# Fitting a nanobody to holo-[acyl-carrier-protein] synthase

A tyrosine sits in a loop of holo-[acyl-carrier-protein] synthase from Gammaproteobacteria, offering a binder both a ring to lean on and a hydroxyl for hydrogen bonding. That loop and the neighboring helices form the site for our 118-residue nanobody.

Target: MILGIGTDLIHKEKIKNIYSRYEERFLKKILSTEEQETFYTLPEGKKINFLCSSFAAKEALVKALGTGFRGIYPPDITLQKDDLGKPRLISNSLKDLDCHLSITNTDSYTLSFIVLEK

Starting nanobody: EVKLVESGGGLVQPGGSLRLSCAASGFNVDFSTMGWYRQTPGKQRDLVADIDFFDEKNYGDSVKGRFTISRDNTKNTVYLQMNSLKPEDTAVYYCAAVFFFGGSDKYWGQGTQVTVSS

This is the structural model for those sequences.
């Protein structure tokens, strides 16, 4: 049974500007500890895309939940890839839900799409 | 449920001080933009001060240097310290919250009256 859907379309320049201004403060508010470790190991040319993917996925998740971030916050959620290289969101707060995630990138935009099932 | 409860309003002489409190429940104040607005009869609510998701503070021109917004995450409370009060500061003061993720709707408290009169 589908509980909700969510999408987010983010202009990469927005994330680049926020990161430029806030740096570590942005990372700590948005990324899980595991994602922060991943971020610091990435080549510089891949860092903004990683931030955009995590941000857009978490925004889409919040929209699919329909409640906003109340009781689950961005650092509680980790964007990973499975054995097939497909993106997925991991959180203790989502373990009773099936979260289906797709992410598309262009040069300027990241689009995320989530379907939540129970 | 998101709930904001203002307190600390009252009658004060010009030049005096008051400290307003906004106790929040149903969400963490650390993951939202928290603000104080004020309204006189027949007018729209004006921004007095806010403290954003990244702890940056913004003030209305007429209160800059006299008012200070702060956030206490352990008490889930936002404060407005009002110094050097003037008769034109007389208004109903409202606490507001805007979540960083999941929408742009404002959530409002019920307001507290501040009256500055000689």
């Amino acid at each position: 049974m589908i509980l909700g859907i969510g999408t987010d379309l983010i202009h990469k320049e927005k994330i680049k500007n926020i990161y430029s201004r806030y740096e570590e403060r942005f990372l700590k508010k948005i990324l899980s500890t595991e994602e922060q470790e991943t971020f610091y190991t990435l080549p510089e040319g891949k860092k903004i895309n990683f931030l955009c993917s995590s941000f857009a996925a978490k925004e889409a998740l919040v929209k699919a939940l329909g409640t906003g971030f109340r009781g689950i916050y961005p650092p509680d959620i980790t964007l990973q890839k499975d054995d097939l290289g497909k993106p997925r969101l991991i959180s203790n707060s989502l373990k009773d839900l099936d979260c289906h995630l797709s992410i598309t990138n262009t040069d300027s935009y990241t689009l995320s799409f989530i379907v939540l099932e129970k | 449920e998101v709930k904001l409860v203002e307190s600390g309003g009252g009658l004060v002489q010009p030049g005096g001080s008051l400290r307003l409190s906004c106790a929040a429940s149903g969400f963490n104040v650390d993951f939202s933009t928290m603000g104080w607005y004020r309204q006189t009869p027949g007018k729209q609510r004006d921004l007095v001060a806010d403290i954003d998701f990244f702890d940056e503070k913004n003030y209305g021109d007429s209160v800059k240097g006299r008012f200070t917004i702060s956030r206490d995450n352990t008490k889930n409370t936002v404060y407005l310290q009002m110094n050097s009060l003037k008769p034109e500061d007389t208004a109903v003061y409202y606490c507001a919250a805007v979540f960083f993720f999941g929408g742009s709707d404002k959530y409002w408290g019920q307001g507290t009256q501040v009256t500055v009169s000689s």

Every structure and binding verdict here is a computed prediction, with nothing measured. Numbering is sequential along each chain, with no antibody scheme. Each design edits the parent sequence, meaning the best one so far.

The nanobody's binding loops start out sharing the site. CDR1 lies against target Y73 and K29, CDR2 covers a helical patch around target Y22 and F26, and CDR3 reaches target F55, E59 and R70.

## 1. D to M at position 52

Versus the parent sequence, this edit is predicted to bind worse. Binder D52, in CDR2, only grazes target Y22, and methionine finds no lasting partner. The nanobody shifts and its F54 loses a backbone hydrogen bond to target R25, so the cost may be indirect.

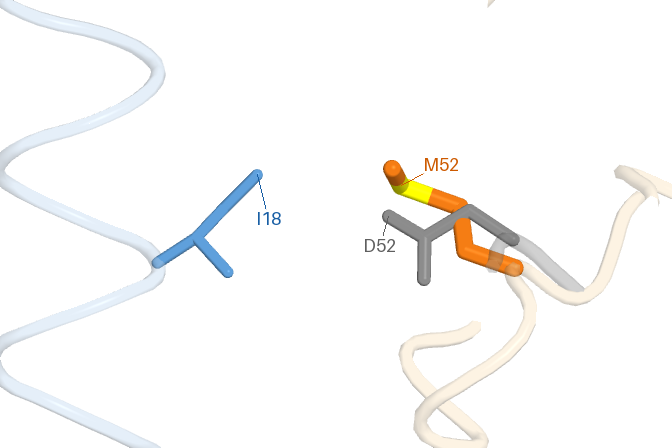
D to M at position 52 near target I18, with the old binder overlaid on the new pose (old side chain gray, new orange, target blue). Each close-up shows one of several predicted models, with close polar atoms joined by dashes; only those that persist from model to model count as bonds in the text.

## 2. F to L at position 53

My guess from the model is that this edit leaves binding about unchanged. In CDR2, F53 rests against target K29 and I30, with a backbone hydrogen bond to K29. Leucine keeps only the K29 packing, but binder F54 now touches K29 too, perhaps compensating.

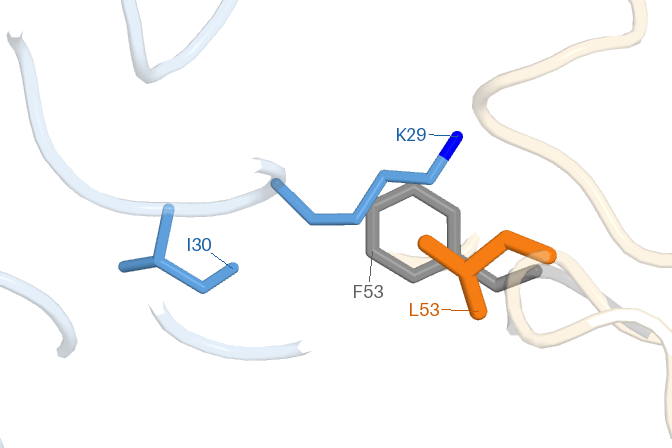
F to L at position 53, with target K29 and I30.

## 3. F to N at position 54

Honestly, this mutant looks like a large step backward in predicted binding. The CDR2 ring lies against target I18, Y22 and F26, whereas the asparagine variant cannot be placed reliably. A small polar amide is probably a poor match for that greasy patch.

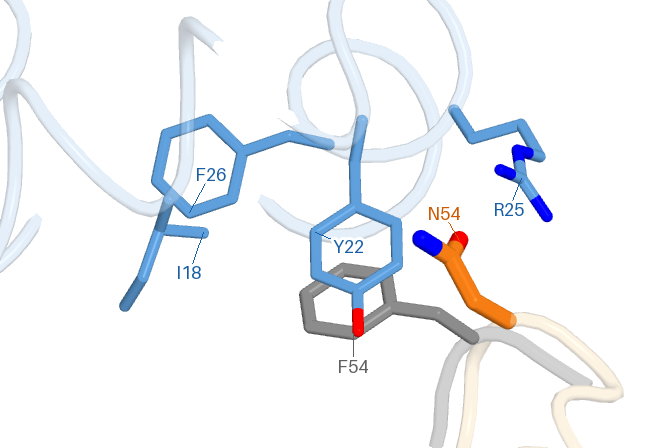
F to N at position 54, overlaid on the earlier pose, with target I18, Y22, R25 and F26.

## 4. F to E at position 99

The predicted verdict on this variant: a roughly equivalent binder. In CDR3, F99 leans on target R70. Glutamate could in principle pair with that arginine, but it merely brushes target T67, G68 and F69.

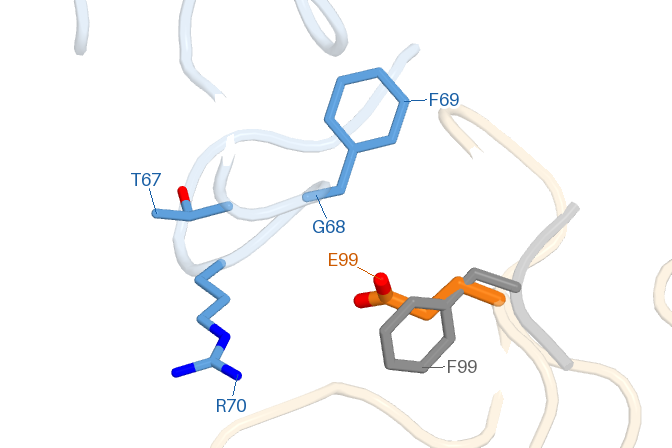
F to E at position 99, with target T67, G68, F69 and R70.

## 5. N to I at position 28

Compared with the parent sequence, this edit is expected to bind about equally well. Either CDR1 residue rests against target Y73 and hydrogen-bonds to it through the backbone, an interaction that needs no polar side chain.

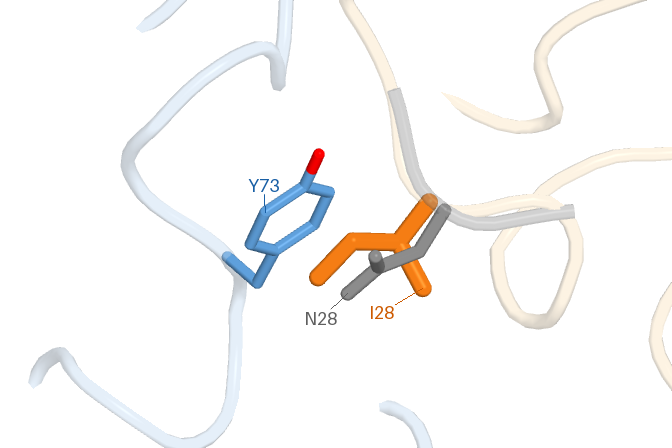
N to I at position 28, with target Y73.

## 6. F to Y at position 31

I expect this edit to leave binding much as it is. F31, in CDR1, nestles among target K29, Y73, P74 and P75. Tyrosine adds a hydrogen bond to the K29 backbone but lets go of P75, plausibly an even trade.

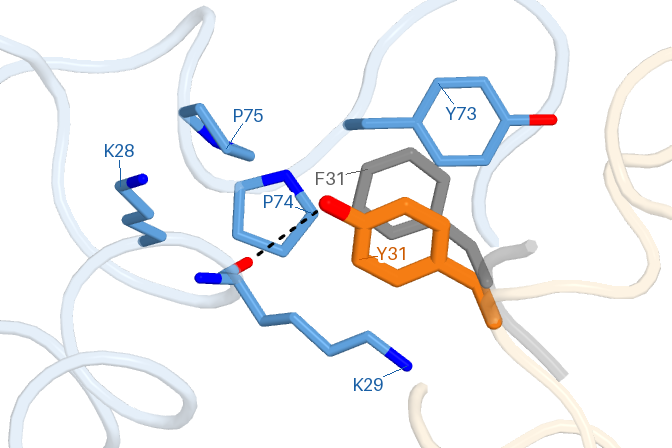
F to Y at position 31, with target K29, Y73, P74 and P75.

## 7. F to L at position 31

In the model, this mutant looks like a wash. Leucine keeps target Y73 and P74, exchanging K29 and P75 for F69. Binder D30 trades its salt bridge with target K29 for a hydrogen bond to Y73, suggesting that CDR1 adjusts around the smaller residue. The starting nanobody remains the parent sequence.

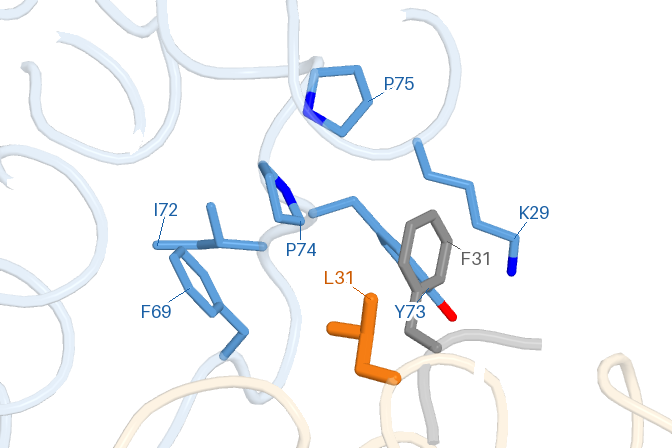
F to L at position 31, with target K29, F69, Y73, P74 and P75.

## 8. F to Y at position 100

The computed verdict on this variant: an improved binder. F100, in CDR3, touches target F55. With tyrosine the nanobody shifts, and the ring settles against target V62, K63, T67 and G68, with hydrogen bonds to the backbone of G66 and G68.

Glycine leaves its backbone accessible, so a ring tipped with a hydroxyl likely suits this stretch of the target. Y100 joins the parent sequence.

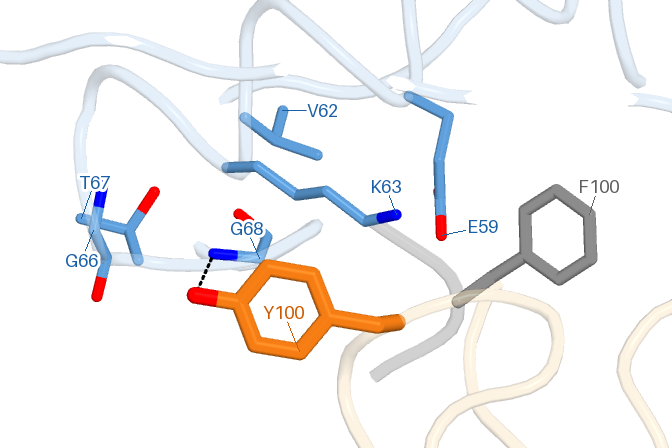
F to Y at position 100, with the old binder overlaid on the new pose beside target V62, K63, G66, T67 and G68.

## 9. F to L at position 101

Against the new parent sequence, this edit is predicted to bind about as well. In the shifted CDR3, F101 touches target K14 and F55. Leucine swaps K14 for F69 while keeping F55 and a backbone hydrogen bond to target E59, so the ring seems optional. The parent sequence keeps F101.

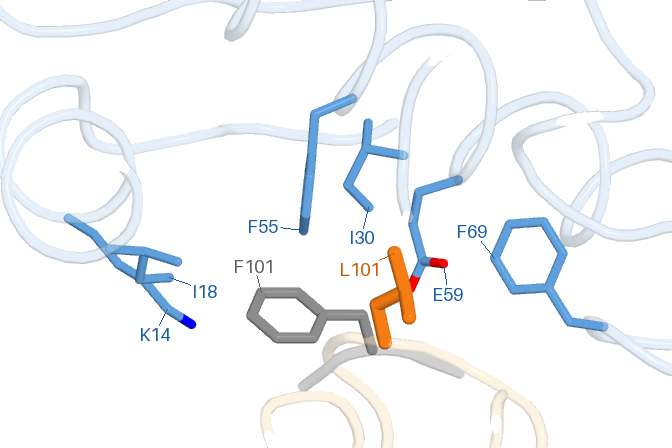
F to L at position 101, with target K14, F55, E59 and F69.

## 10. F to D at position 27

My reading of the prediction is that this edit weakens binding severely. Binder F27 only skims target R70 and Y73, yet aspartate leaves no dependable binding arrangement. Such faint contacts don't explain the loss, though the ring may support the shape of CDR1.

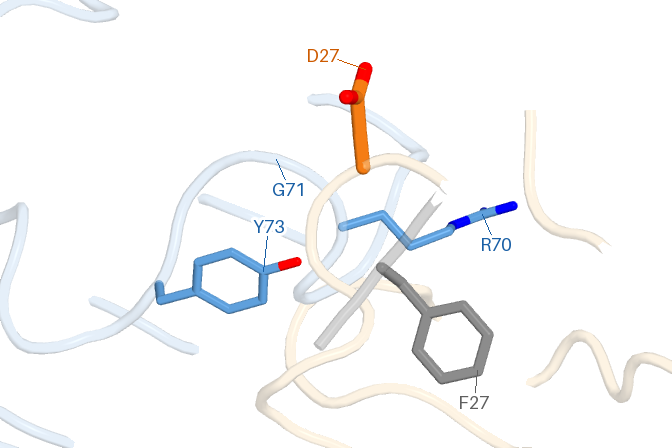
F to D at position 27, overlaid on the earlier pose, with target R70, G71 and Y73.

## 11. F to Y at position 99

This mutant looks like a major setback in the model. Binder F99 now lies against target G68 and R70 and shares a backbone-to-backbone hydrogen bond with F69. Tyrosine holds none of these steadily, the nanobody moves, and its Y100 loses the bond to target G66. Glutamate's earlier tolerance may reflect the different CDR3 arrangement before Y100.

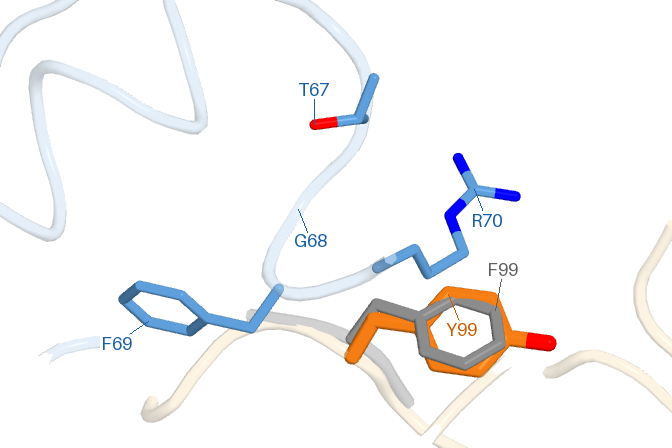
F to Y at position 99, with target G68, F69 and R70.

## 12. Y to M at position 100

The predicted verdict here: an impaired binder. The nanobody shifts, and methionine lands on target K29 and I30, abandoning tyrosine's site around V62, K63, G66 and G68. With neither ring nor hydroxyl, it presumably cannot anchor CDR3 there.

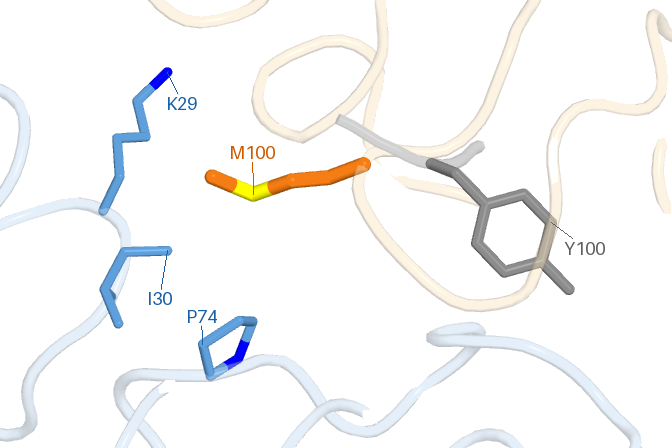
Y to M at position 100, with the old binder overlaid on the new pose beside target K29, I30 and P74.

## 13. N to R at position 28

Versus the parent sequence, this edit is predicted to bind better. Arginine keeps asparagine's packing and backbone hydrogen bond with target Y73, so its own contacts don't explain the gain. Elsewhere, binder framework residue V2 regains target R70, and binder F54 regains target Y22, while binder D30 loses its salt bridge to target K29. R28 is carried forward alongside Y100.

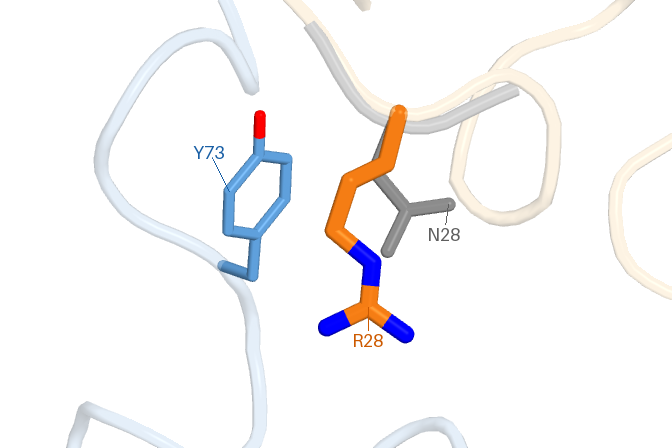
N to R at position 28, with target Y73.

## 14. R to T at position 28

My guess from the model is that this edit weakens binding. Threonine preserves arginine's contacts with target Y73 and adds a hydrogen bond to it, while binder D30 recovers its salt bridge. The contacts don't account for the decline, a reminder that extra bonds need not mean a better design.

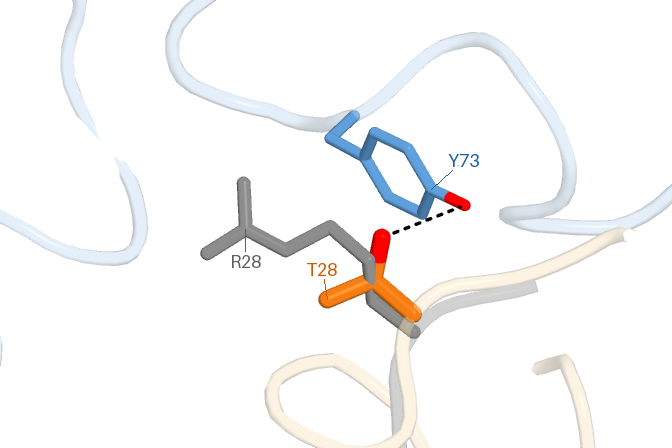
R to T at position 28, with target Y73.

## 15. F to Y at position 31, on the current parent sequence

Honestly, this mutant now looks like a large predicted step backward. Tyrosine keeps all of phenylalanine's partners and again hydrogen-bonds to the backbone of target K29. The trouble may lie farther away: binder V2 leaves target R70, and binder G102 loses its backbone hydrogen bond to target E59.

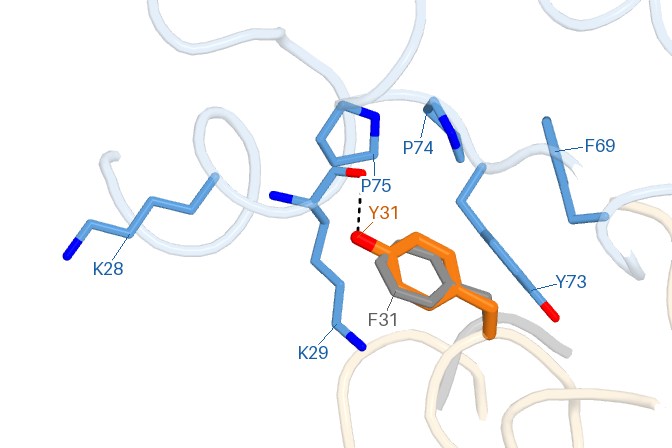
F to Y at position 31, with target K29, F69, Y73, P74 and P75.

## 16. Y to K at position 100

The computed verdict on this variant: a badly impaired binder. Lysine touches only target K63, giving up tyrosine's packing with E59, V62 and G68 and its hydrogen bonds to the loop backbone. Losing the ring and hydroxyl probably hurts, and a positive charge beside K63 may add to the cost.

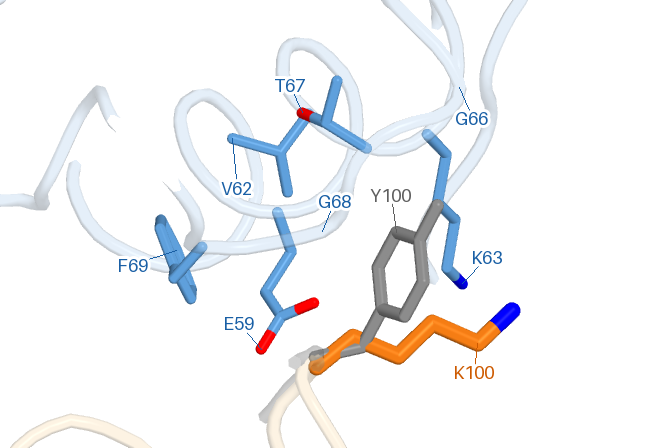
Y to K at position 100, with target E59, V62, K63, G66 and G68.

## 17. F to L at position 31, on the current parent sequence

Compared with the parent sequence, this edit is expected to bind far worse. Phenylalanine fits among target K29, Y73, P74 and P75, while leucine yields no trustworthy placement. Both leucine and tyrosine are tolerated in the starting nanobody, so the version carrying R28 and Y100 may have less freedom to adjust.

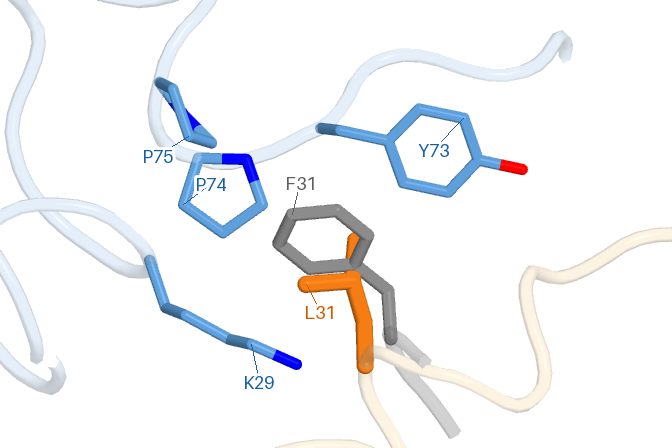
F to L at position 31, with target K29, Y73, P74 and P75.

## 18. F to Y at position 54

I expect this edit to weaken binding sharply. Tyrosine keeps target I18, Y22 and F26 and gains a backbone hydrogen bond to R25, but loses K29 and I30. Binder D55 also loses its salt bridge to target R25, and binder F99 releases target G68 and F69. As with asparagine, polarity seems unwelcome here.

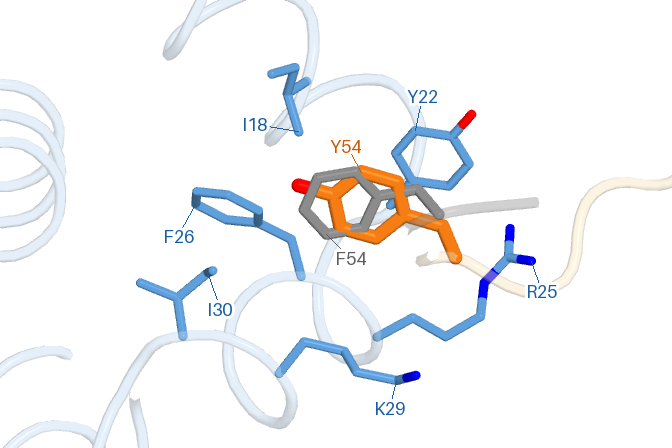
F to Y at position 54, with target I18, Y22, R25, F26, K29 and I30.

## 19. F to I at position 54

This mutant looks like an improvement in predicted binding. Of the ring's partners, isoleucine keeps only target Y22 and F26. However, binder F53 now reaches F26 too, and binder D30 restores its salt bridge with target K29. A compact, nonpolar side chain may suit the patch while letting its neighbors settle. I54 is kept.

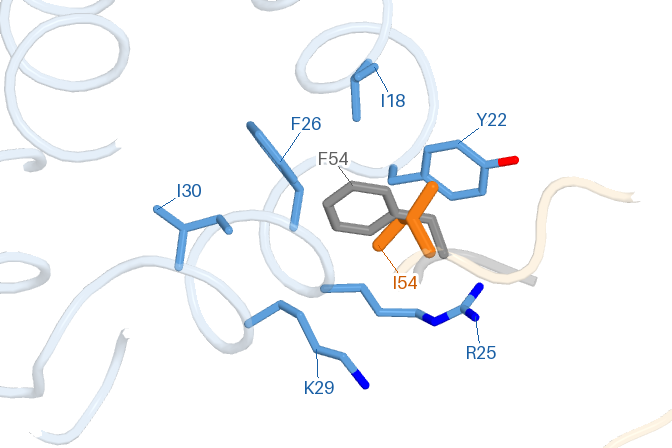
F to I at position 54, with target I18, Y22, R25, F26, K29 and I30.

## What this target wants

The best design combines N to R at position 28, F to I at position 54 and F to Y at position 100. It is predicted to bind far better than the start, with a confidently modeled interface.

Final nanobody: EVKLVESGGGLVQPGGSLRLSCAASGFRVDFSTMGWYRQTPGKQRDLVADIDFIDEKNYGDSVKGRFTISRDNTKNTVYLQMNSLKPEDTAVYYCAAVFYFGGSDKYWGQGTQVTVSS

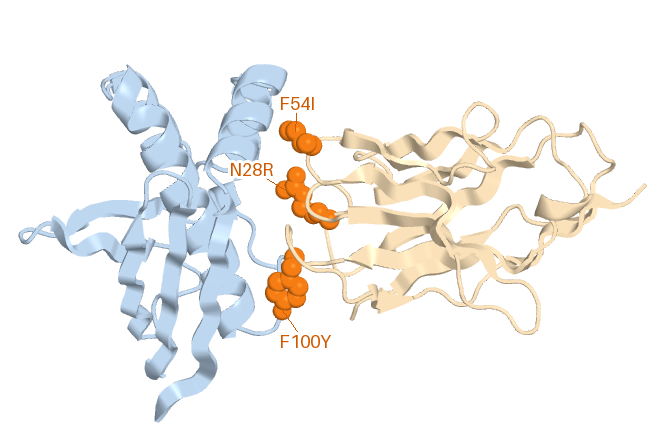
The final complex, with the target pale blue, the binder pale orange and the changed side chains as orange spheres.

In CDR3, the predictions favor tyrosine at 100, resting against target V62 and K63 and hydrogen-bonding to the backbone of G66 and G68. Beside it, they favor phenylalanine at 99, while 101 accepts phenylalanine or leucine.

In CDR2, they favor a nonpolar residue at 54 against target Y22 and F26, with isoleucine the best tried. Binder D55 and E56, never edited, pair with target R25 and R21. In CDR1, they favor arginine at 28 against target Y73, with phenylalanines at 27 and 31.

The predictions argue against aspartate at binder position 27, threonine at 28, methionine at 52, polar groups at 54, and methionine or lysine at 100. In the later parent sequences, they also disfavor tyrosine at 99 and tyrosine or leucine at 31, so an edit that looks harmless early deserves another check once the interface changes.